# Recognising a cupin surface with a helical minibinder

The target is a cupin, or possibly one domain of it, from Pseudonocardia sulfidoxydans.

Target sequence: MDYEQQDFASPTESREFPHGRLDLLRVAGADIGRLTLQPGWRWSDDVRPIAGTDLCEAPHFQYHVSGTLRVRTADGTEFDAVPGQVTALPSGHDAWVVGDDPVVVVDWWGASDYARGD

The site spans strands bearing nonpolar and aromatic side chains, including I32, F61, Y63, V86, V106 and W108. A helical stretch around Y3 and loops carrying F8 and W109 border it. The binder is a helical protein of 91 residues.

Starting binder: GGSSSNLSPEEREKYRRQAMAIALTLGMLAREDPRVAEHFETPEIAEQIIAGYAKPMGNISPDELEEFARSFREAQREVVAELRREAAAAQ

Backbone model:
């Protein structure tokens, strides 16, 4: 088993959008993202103008580090993701920060194309 | 049979790499946040990761999921051991 060390303080790429930031690394051949989302952030307000779709189409596999992220799926179901939870999100969702604490979440499958304008 | 794997060498390596990437990511977070460090050392995080891994894949076979699960637990042990060694050296 090969061991690697990397650090989100030295990302290979960062993308900024209103109220948020994505830091990208490549670890063990996989793209890994850390999203830092400020209070007031909502995907449909802050990312949709860049993404060009009605809802976030990327599936996500995530670990929630801090803050509370509320997710609404296309069928109207809502749930909160809280620190310590692992979530798997289907394509077709909106999400927003709840409360006054920033959300920090790590994403293993949706990160590479997140907030990319093309 | 005694072997549970019908996977090609390439398929086994894919799941090994993905499992290591996830474990290393949690290790990076654990270095920054003691709450993540405490959580990452639990058997329960492996169960959560394995369950979550299966959902986005949609059509993962039992053999594929078993390979991922075995690989993740091995990677978790390696990363946790390194985190503990780092903590001991810092004392």
């Amino acid at each position: 088993m090969d061991y690697e060390q990397q650090d989100f303080a030295s990302p290979t790429e960062s993308r900024e959008f209103p109220h948020g930031r994505l830091d990208l690394l490549r670890v063990a051949g996989a793209d890994i993202g850390r999203l830092t989302l400020q209070p007031g952030w909502r995907w449909s307000d802050d990312v949709r103008p860049i993404a060009g779709t009605d809802l976030c189409e990327a599936p996500h596999f995530q670990y929630h580090v801090s803050g509370t992220l509320r997710v609404r799926t296309a069928d109207g179901t809502e749930f909160d993701a809280v620190p310590g939870q692992v979530t798997a999100l289907p394509s077709g969702h909106d999400a927003w920060v709840v409360g006054d604490d920033p959300v920090v979440v790590v994403d293993w499958w949706g990160a590479s194309d997140y907030a990319r304008g093309d | 049979g005694g072997s549970s794997s019908n996977l090609s060498p390439e398929e086994r390596e894919k799941y090994r790499r993905q499992a290591m990437a996830i474990a290393l990511t949690l290790g990076m977070l654990a270095r920054e946040d003691p709450r993540v460090a405490e959580h990452f050392e639990t058997p329960e995080i492996a169960e959560q990761i394995i369950a979550g891994y299966a959902k986005p894949m949609g059509n993962i076979s039992p053999d594929e999921l078993e390979e991922f699960a075995r690989s993740f637990r091995e990677a978790q042990r390696e990363v946790v051991a390194e985190l503990r060694r780092e903590a001991a050296a810092a004392q």

Every structure and binding effect here, however plausible, is a prediction and not a measurement. Each trial applies swaps to the best binder so far, the incumbent, and is judged against it.

## Trial 1: D33N and Q48M

With D33N in a loop and Q48M in helix 3, the design ranks higher. Residue 33 only grazes target V65 in either form. Q48 rests on target V86, while M48 also reaches Q85, so its flexible, nonpolar chain may cover this strand better. Both swaps are kept.

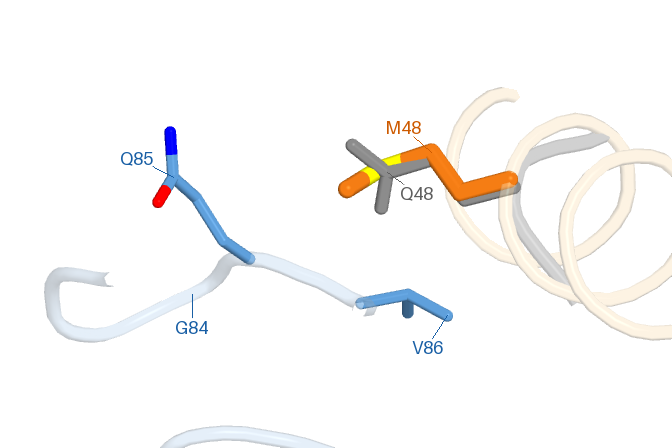
Q48M near target G84, Q85 and V86, with the old side chain gray, the new one orange and target residues blue. Only one of the repeated predictions is pictured each time, with dashes for its possible hydrogen bonds; the text follows the consensus of the predictions, so the two can differ.

## Trial 2: Y53G and K55M

Y53G and K55M, both in helix 3, give a poorer predicted binder. Y53 lies against target F61 and W109, which glycine hardly reaches, and M55 loses the lysine's contact with A88. Uncovering the aromatic pair is a likely cost, and glycine may also loosen the helix.

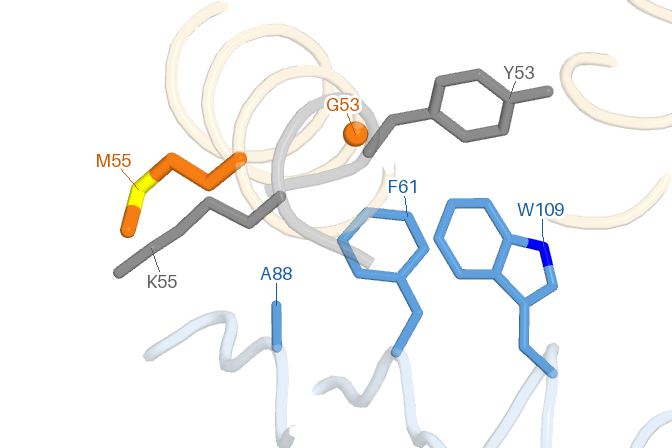
Y53G and K55M beside target F61, A88 and W109.

## Trial 3: I22V, H39Y and I45V

Combining I22V, H39Y and I45V, in helices 1, 2 and 3 respectively, yields a design that ranks far lower. No reliable complex emerges. In the incumbent, I22 meets target F61 and W108, I45 touches Y63, and H39 hydrogen-bonds to Y63. Changing two partners of that tyrosine together may be the problem.

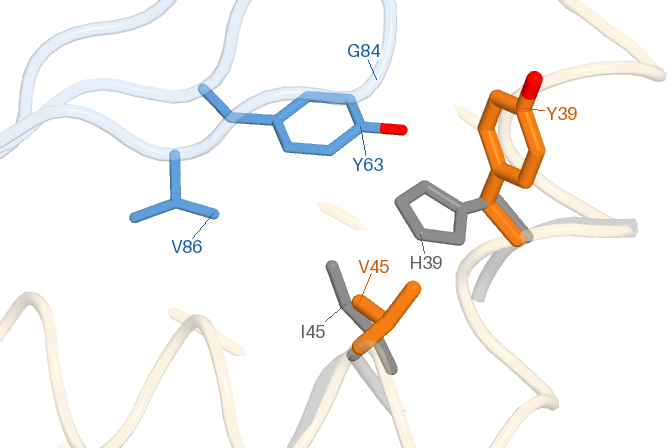
H39Y and I45V, overlaid on the earlier design's pose, near target Y63, G84 and V86.

## Trial 4: V36T and G52A

The design with V36T in helix 2 and G52A in helix 3 underperforms in silico. T36 keeps the valine's contact with target Y63, though it is more polar. A52 presses on F61, which glycine only skirted, while binder I49 loses W108. The added methyl group may displace neighbouring packing.

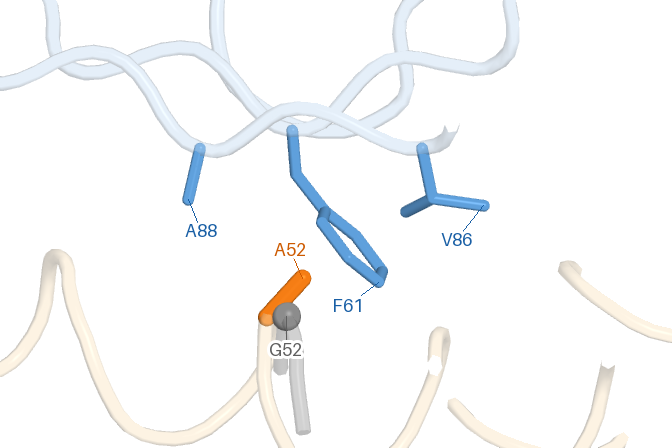
G52A beside target F61, V86 and A88.

## Trial 5: I22V, M28I and M48R

I22V and M28I in helix 1, with M48R in helix 3, make a better predicted binder. V22 keeps target W108 but loses F61, and I28 keeps Q6 and F8 but loses L25. Binder L29 gains F8. R48 trades the Q85 contact for a hydrogen bond to the G84 backbone while still lying on V86.

Arginine plausibly suits this spot by combining an aliphatic stem with a hydrogen-bonding tip, though no swap can be credited alone. All three are kept, so valine at 22 is evidently tolerable.

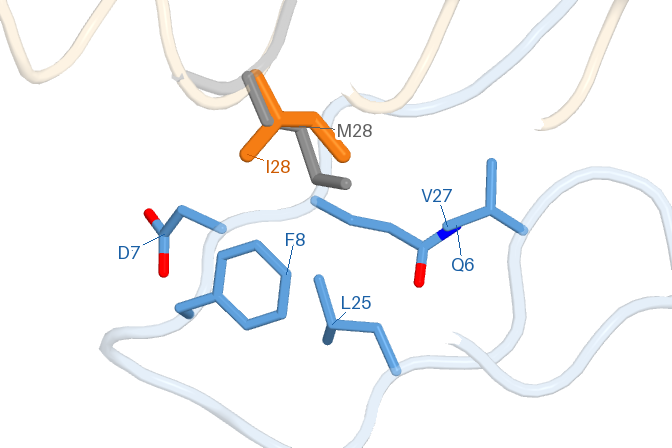
M28I among target Q6, D7, F8, L25 and V27.

## Trial 6: L24R and Y53F

After L24R in helix 1 and Y53F in helix 3, the design ranks far lower. L24 sits against target Y3 and V27, whereas R24 merely brushes E4 and V27. F53 preserves the contacts with F61 and W109. Lost nonpolar packing at 24 is the likelier cause, although the missing hydroxyl at 53 could matter.

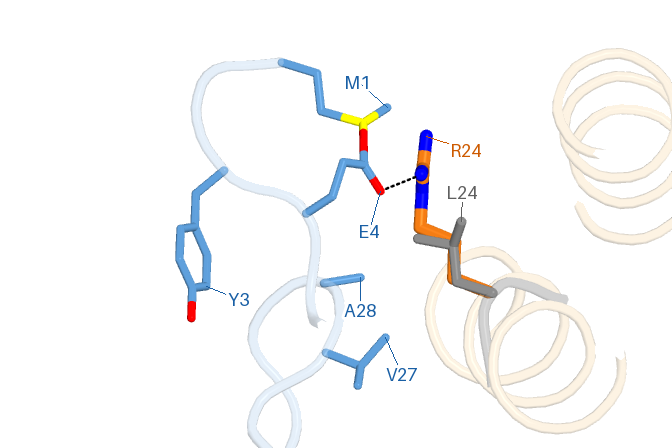
L24R near target M1, Y3, E4, V27 and A28.

## Trial 7: L24N and L29W

L24N and L29W, both in helix 1, produce a much poorer predicted binder, whose placement is uncertain. Asparagine is probably a poor substitute for leucine against target Y3 and V27. Tryptophan may be too large for the space L29 fills among F8, V65 and V106.

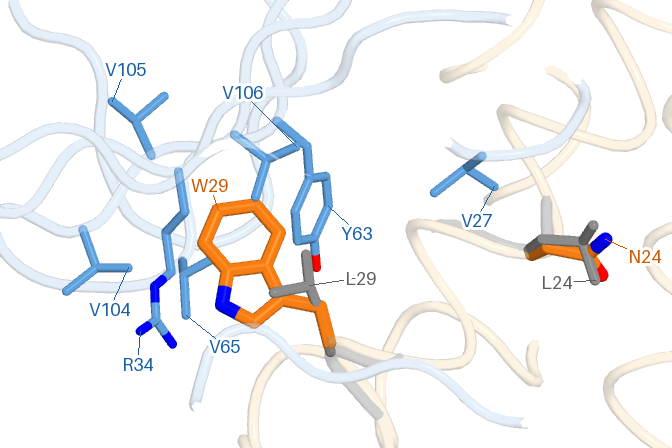
L29W and L24N, overlaid on the earlier design's pose, with target residues including V27, Y63, V65 and V106.

## Trial 8: L24Y and P56N

Carrying L24Y in helix 1 and P56N in helix 3, the design outperforms the incumbent in silico. Y24 retains target Y3 and V27 and adds A28, which binder M20 gives up. P56 has no lasting contact in the incumbent, but N56 touches F61 and hydrogen-bonds to W109. Binder Q18 and V22 also gain W109, so fuller engagement of that tryptophan may contribute. Both swaps carry forward.

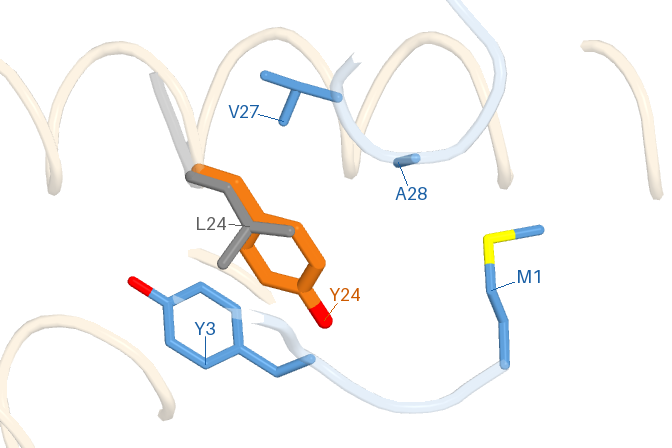
L24Y beside target M1, Y3, V27 and A28.

## Trial 9: A21L and I49L

The pairing of A21L in helix 1 with I49L in helix 3 ranks lower. A21 scarcely touches the target, while L21 reaches V27, I32, W108 and W109. L49 keeps the isoleucine's partners, F61, V86 and W108. However, binder Y24 loses V27 and A28, and L26 loses W108, suggesting that bulk at 21 gains contacts at its neighbours' expense.

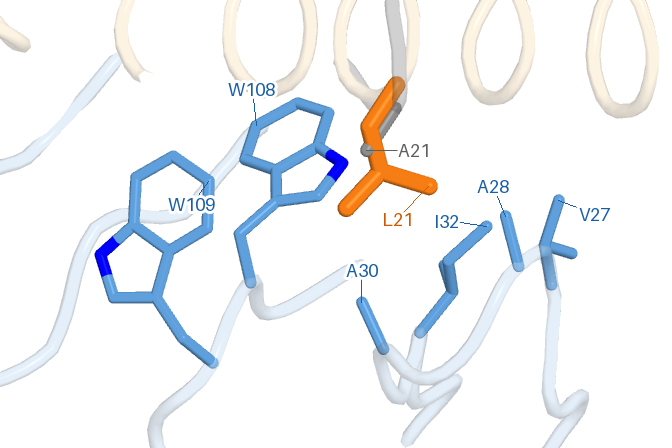
A21L among target V27, A28, A30, I32, W108 and W109.

## Trial 10: A21V and R48Y

A21V in helix 1 and R48Y in helix 3 leave a far poorer predicted binder. V21 settles against target A30, and binder R17 gains A28 as Y24 loses it. Y48 stays on V86 but lacks arginine's bond to the G84 backbone, and the bond from binder N56 to W109 also disappears. Crowding at 21 and the lost hydrogen bonds could both contribute.

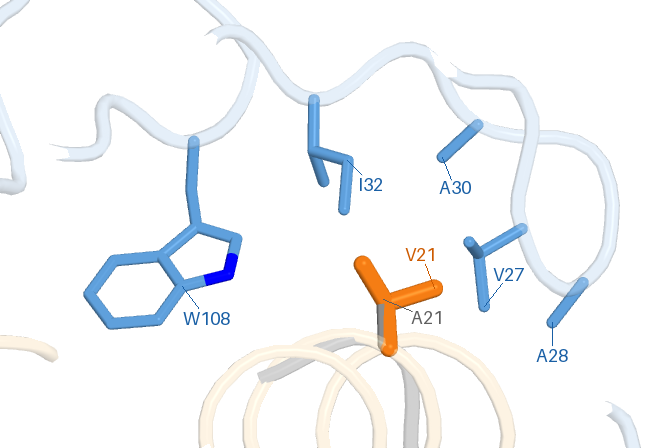
A21V near target V27, A28, A30, I32 and W108.

## Trial 11: L26A and L29V

With L26A and L29V in helix 1, the design underperforms badly in silico. It has no dependable docked arrangement. In the incumbent, L26 covers target Y63 and W108, and L29 meets F8, V65 and V106. Shortening both probably leaves gaps in the nonpolar centre of the interface.

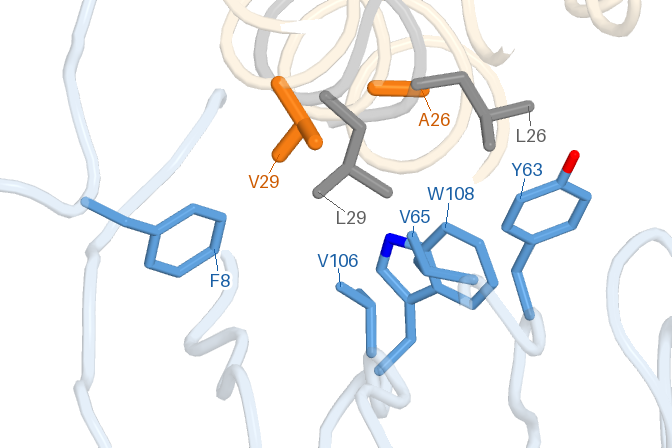
L29V and L26A, overlaid on the earlier design's pose, near target F8, Y63, V65, V106 and W108.

## Trial 12: T25V and V36Y

T25V in helix 1 and V36Y in helix 2 rank far below the incumbent. V25 keeps the threonine's contacts with target I32, V106 and W108, but has no hydroxyl to bond with W108. Residue 36 leaves Y63 for V65, hydrogen-bonding to its backbone, while binder L26 loses Y63 and L29 shifts from F8 to Y63. Either the missing hydroxyl or this rearrangement may be responsible.

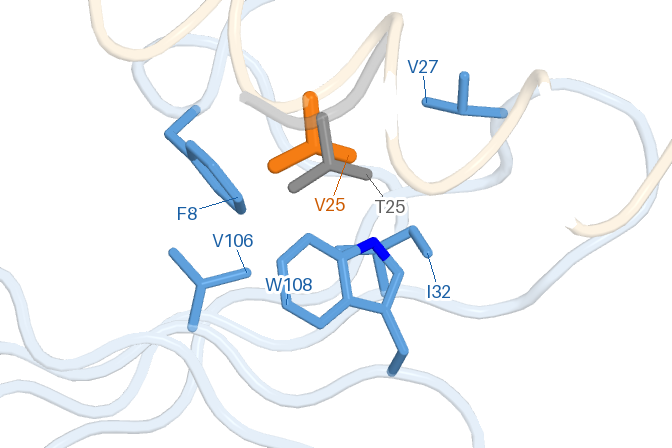
T25V among target F8, V27, I32, V106 and W108.

## Trial 13: T25W and H39M

A much poorer predicted binder results from T25W in helix 1 and H39M in helix 2. Its position on the target is unresolved. The swaps remove the groups that hydrogen-bond to target W108 and Y63, and tryptophan probably overfills the threonine's niche.

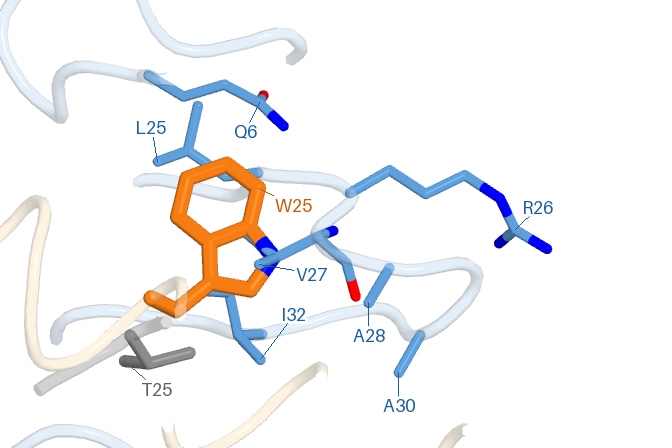
T25W, overlaid on the earlier design's pose, with target residues including L25, V27, A30 and I32.

## Trial 14: Y24L and I28M

Y24L and I28M, both restoring starting residues in helix 1, leave the design ranking about level, and the incumbent stays. L24 keeps target Y3 and V27 without A28, while M28 adds D7 to Q6 and F8. Binder N56 loses its bond to W109. Both positions seem to accept more than one sizeable hydrophobic residue, unless opposing effects cancel.

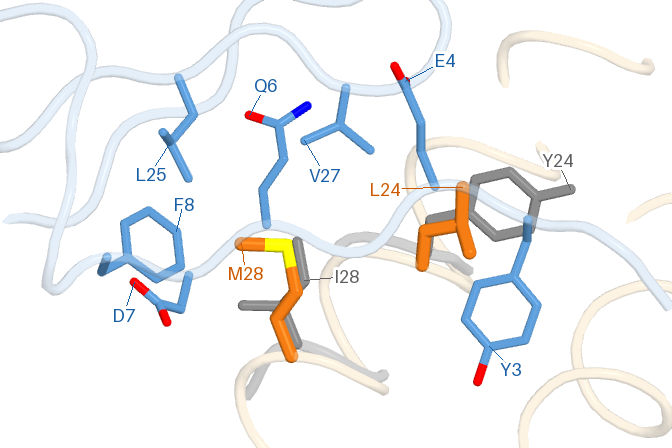
I28M and Y24L near target residues including Y3, Q6, D7, F8 and V27.

## Trial 15: Q18N and E82F

The design bearing Q18N in helix 1 and E82F in helix 4 is a better predicted binder. Residue 18 stays against target W109, and residue 82 moves from Y3 to E4. The backbone of binder A21 gains a hydrogen bond to W108, V22 regains F61 and I28 reaches Y3. Meanwhile, R31 loses contacts with Y3 and Q5, and I49 loses W108.

Removing a negative charge near target E4 may help, as may a reseating of helix 1. Both swaps are kept.

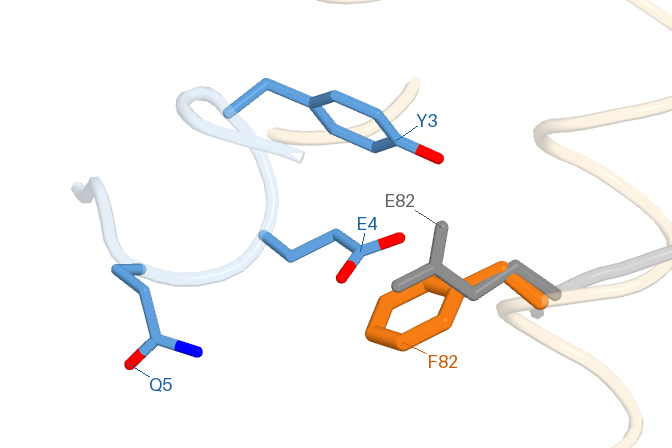
E82F beside target Y3, E4 and Q5.

## Trial 16: T25I and I28T

T25I and I28T in helix 1 send the design far lower in the ranking, and no trustworthy complex is predicted. Isoleucine cannot reproduce the bond from T25 to target W108. Threonine at 28 is smaller and more polar than the isoleucine that meets Y3, Q6, F8 and L25. Either mismatch could explain the result.

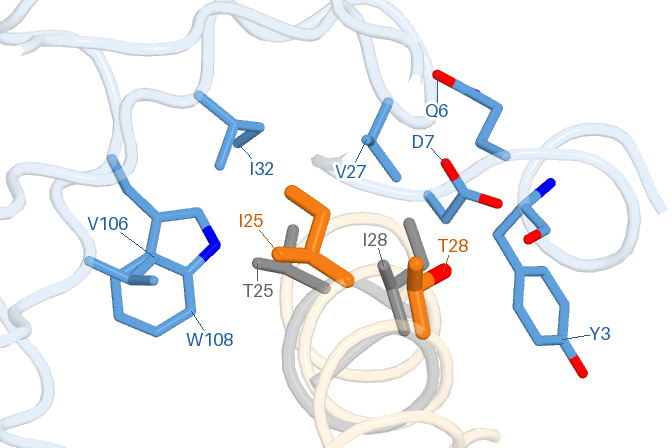
T25I and I28T, overlaid on the earlier design's pose, with target residues including Y3, Q6, I32, V106 and W108.

## What this target wants from a binder

The best design comes from trial 15. It ranks far higher than the start, has a confidently modelled interface, and carries Q18N, I22V, L24Y, M28I, D33N, Q48R, P56N and E82F.

Final binder: GGSSSNLSPEEREKYRRNAMAVAYTLGILARENPRVAEHFETPEIAERIIAGYAKNMGNISPDELEEFARSFREAQREVVAFLRREAAAAQ

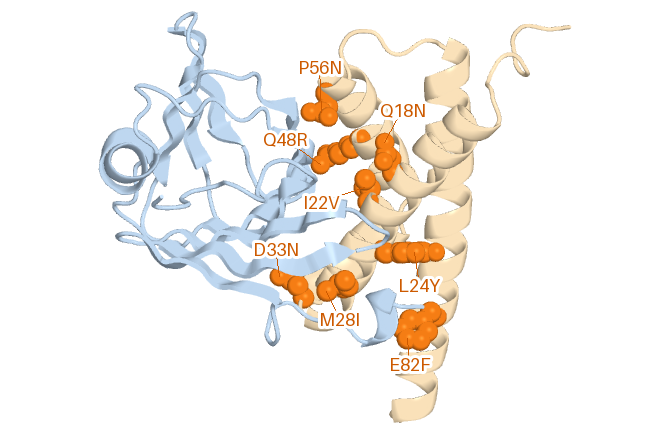
The final complex, with the target pale blue, the binder pale orange and side chains that differ from the start as orange spheres.

Because swaps always come in groups, preferences at single positions remain inferences. The predictions favor a closely fitted, largely nonpolar face on binder helix 1. It has valine at 22 and leucine at 26 against target W108, leucine at 29 by F8 and V106, leucine or tyrosine at 24, and isoleucine or methionine at 28. Alanine suits 21, and threonine at 25 both fits against I32 and hydrogen-bonds to W108.

Around that face, the predictions favor binder V36, H39 and I45 surrounding target Y63, with I49 and Y53 covering F61. Arginine at 48 reaches the target's G84 backbone, asparagine at 56 meets F61, and an uncharged phenylalanine at 82 lies by E4. Binder R31 bonds to the target's backbone around Y3, and E32 forms a salt bridge with R34, though neither is varied.

The predictions disfavor designs that enlarge 21 or 52, replace T25 or H39, resize the leucines at 26 and 29, or put arginine or asparagine at 24.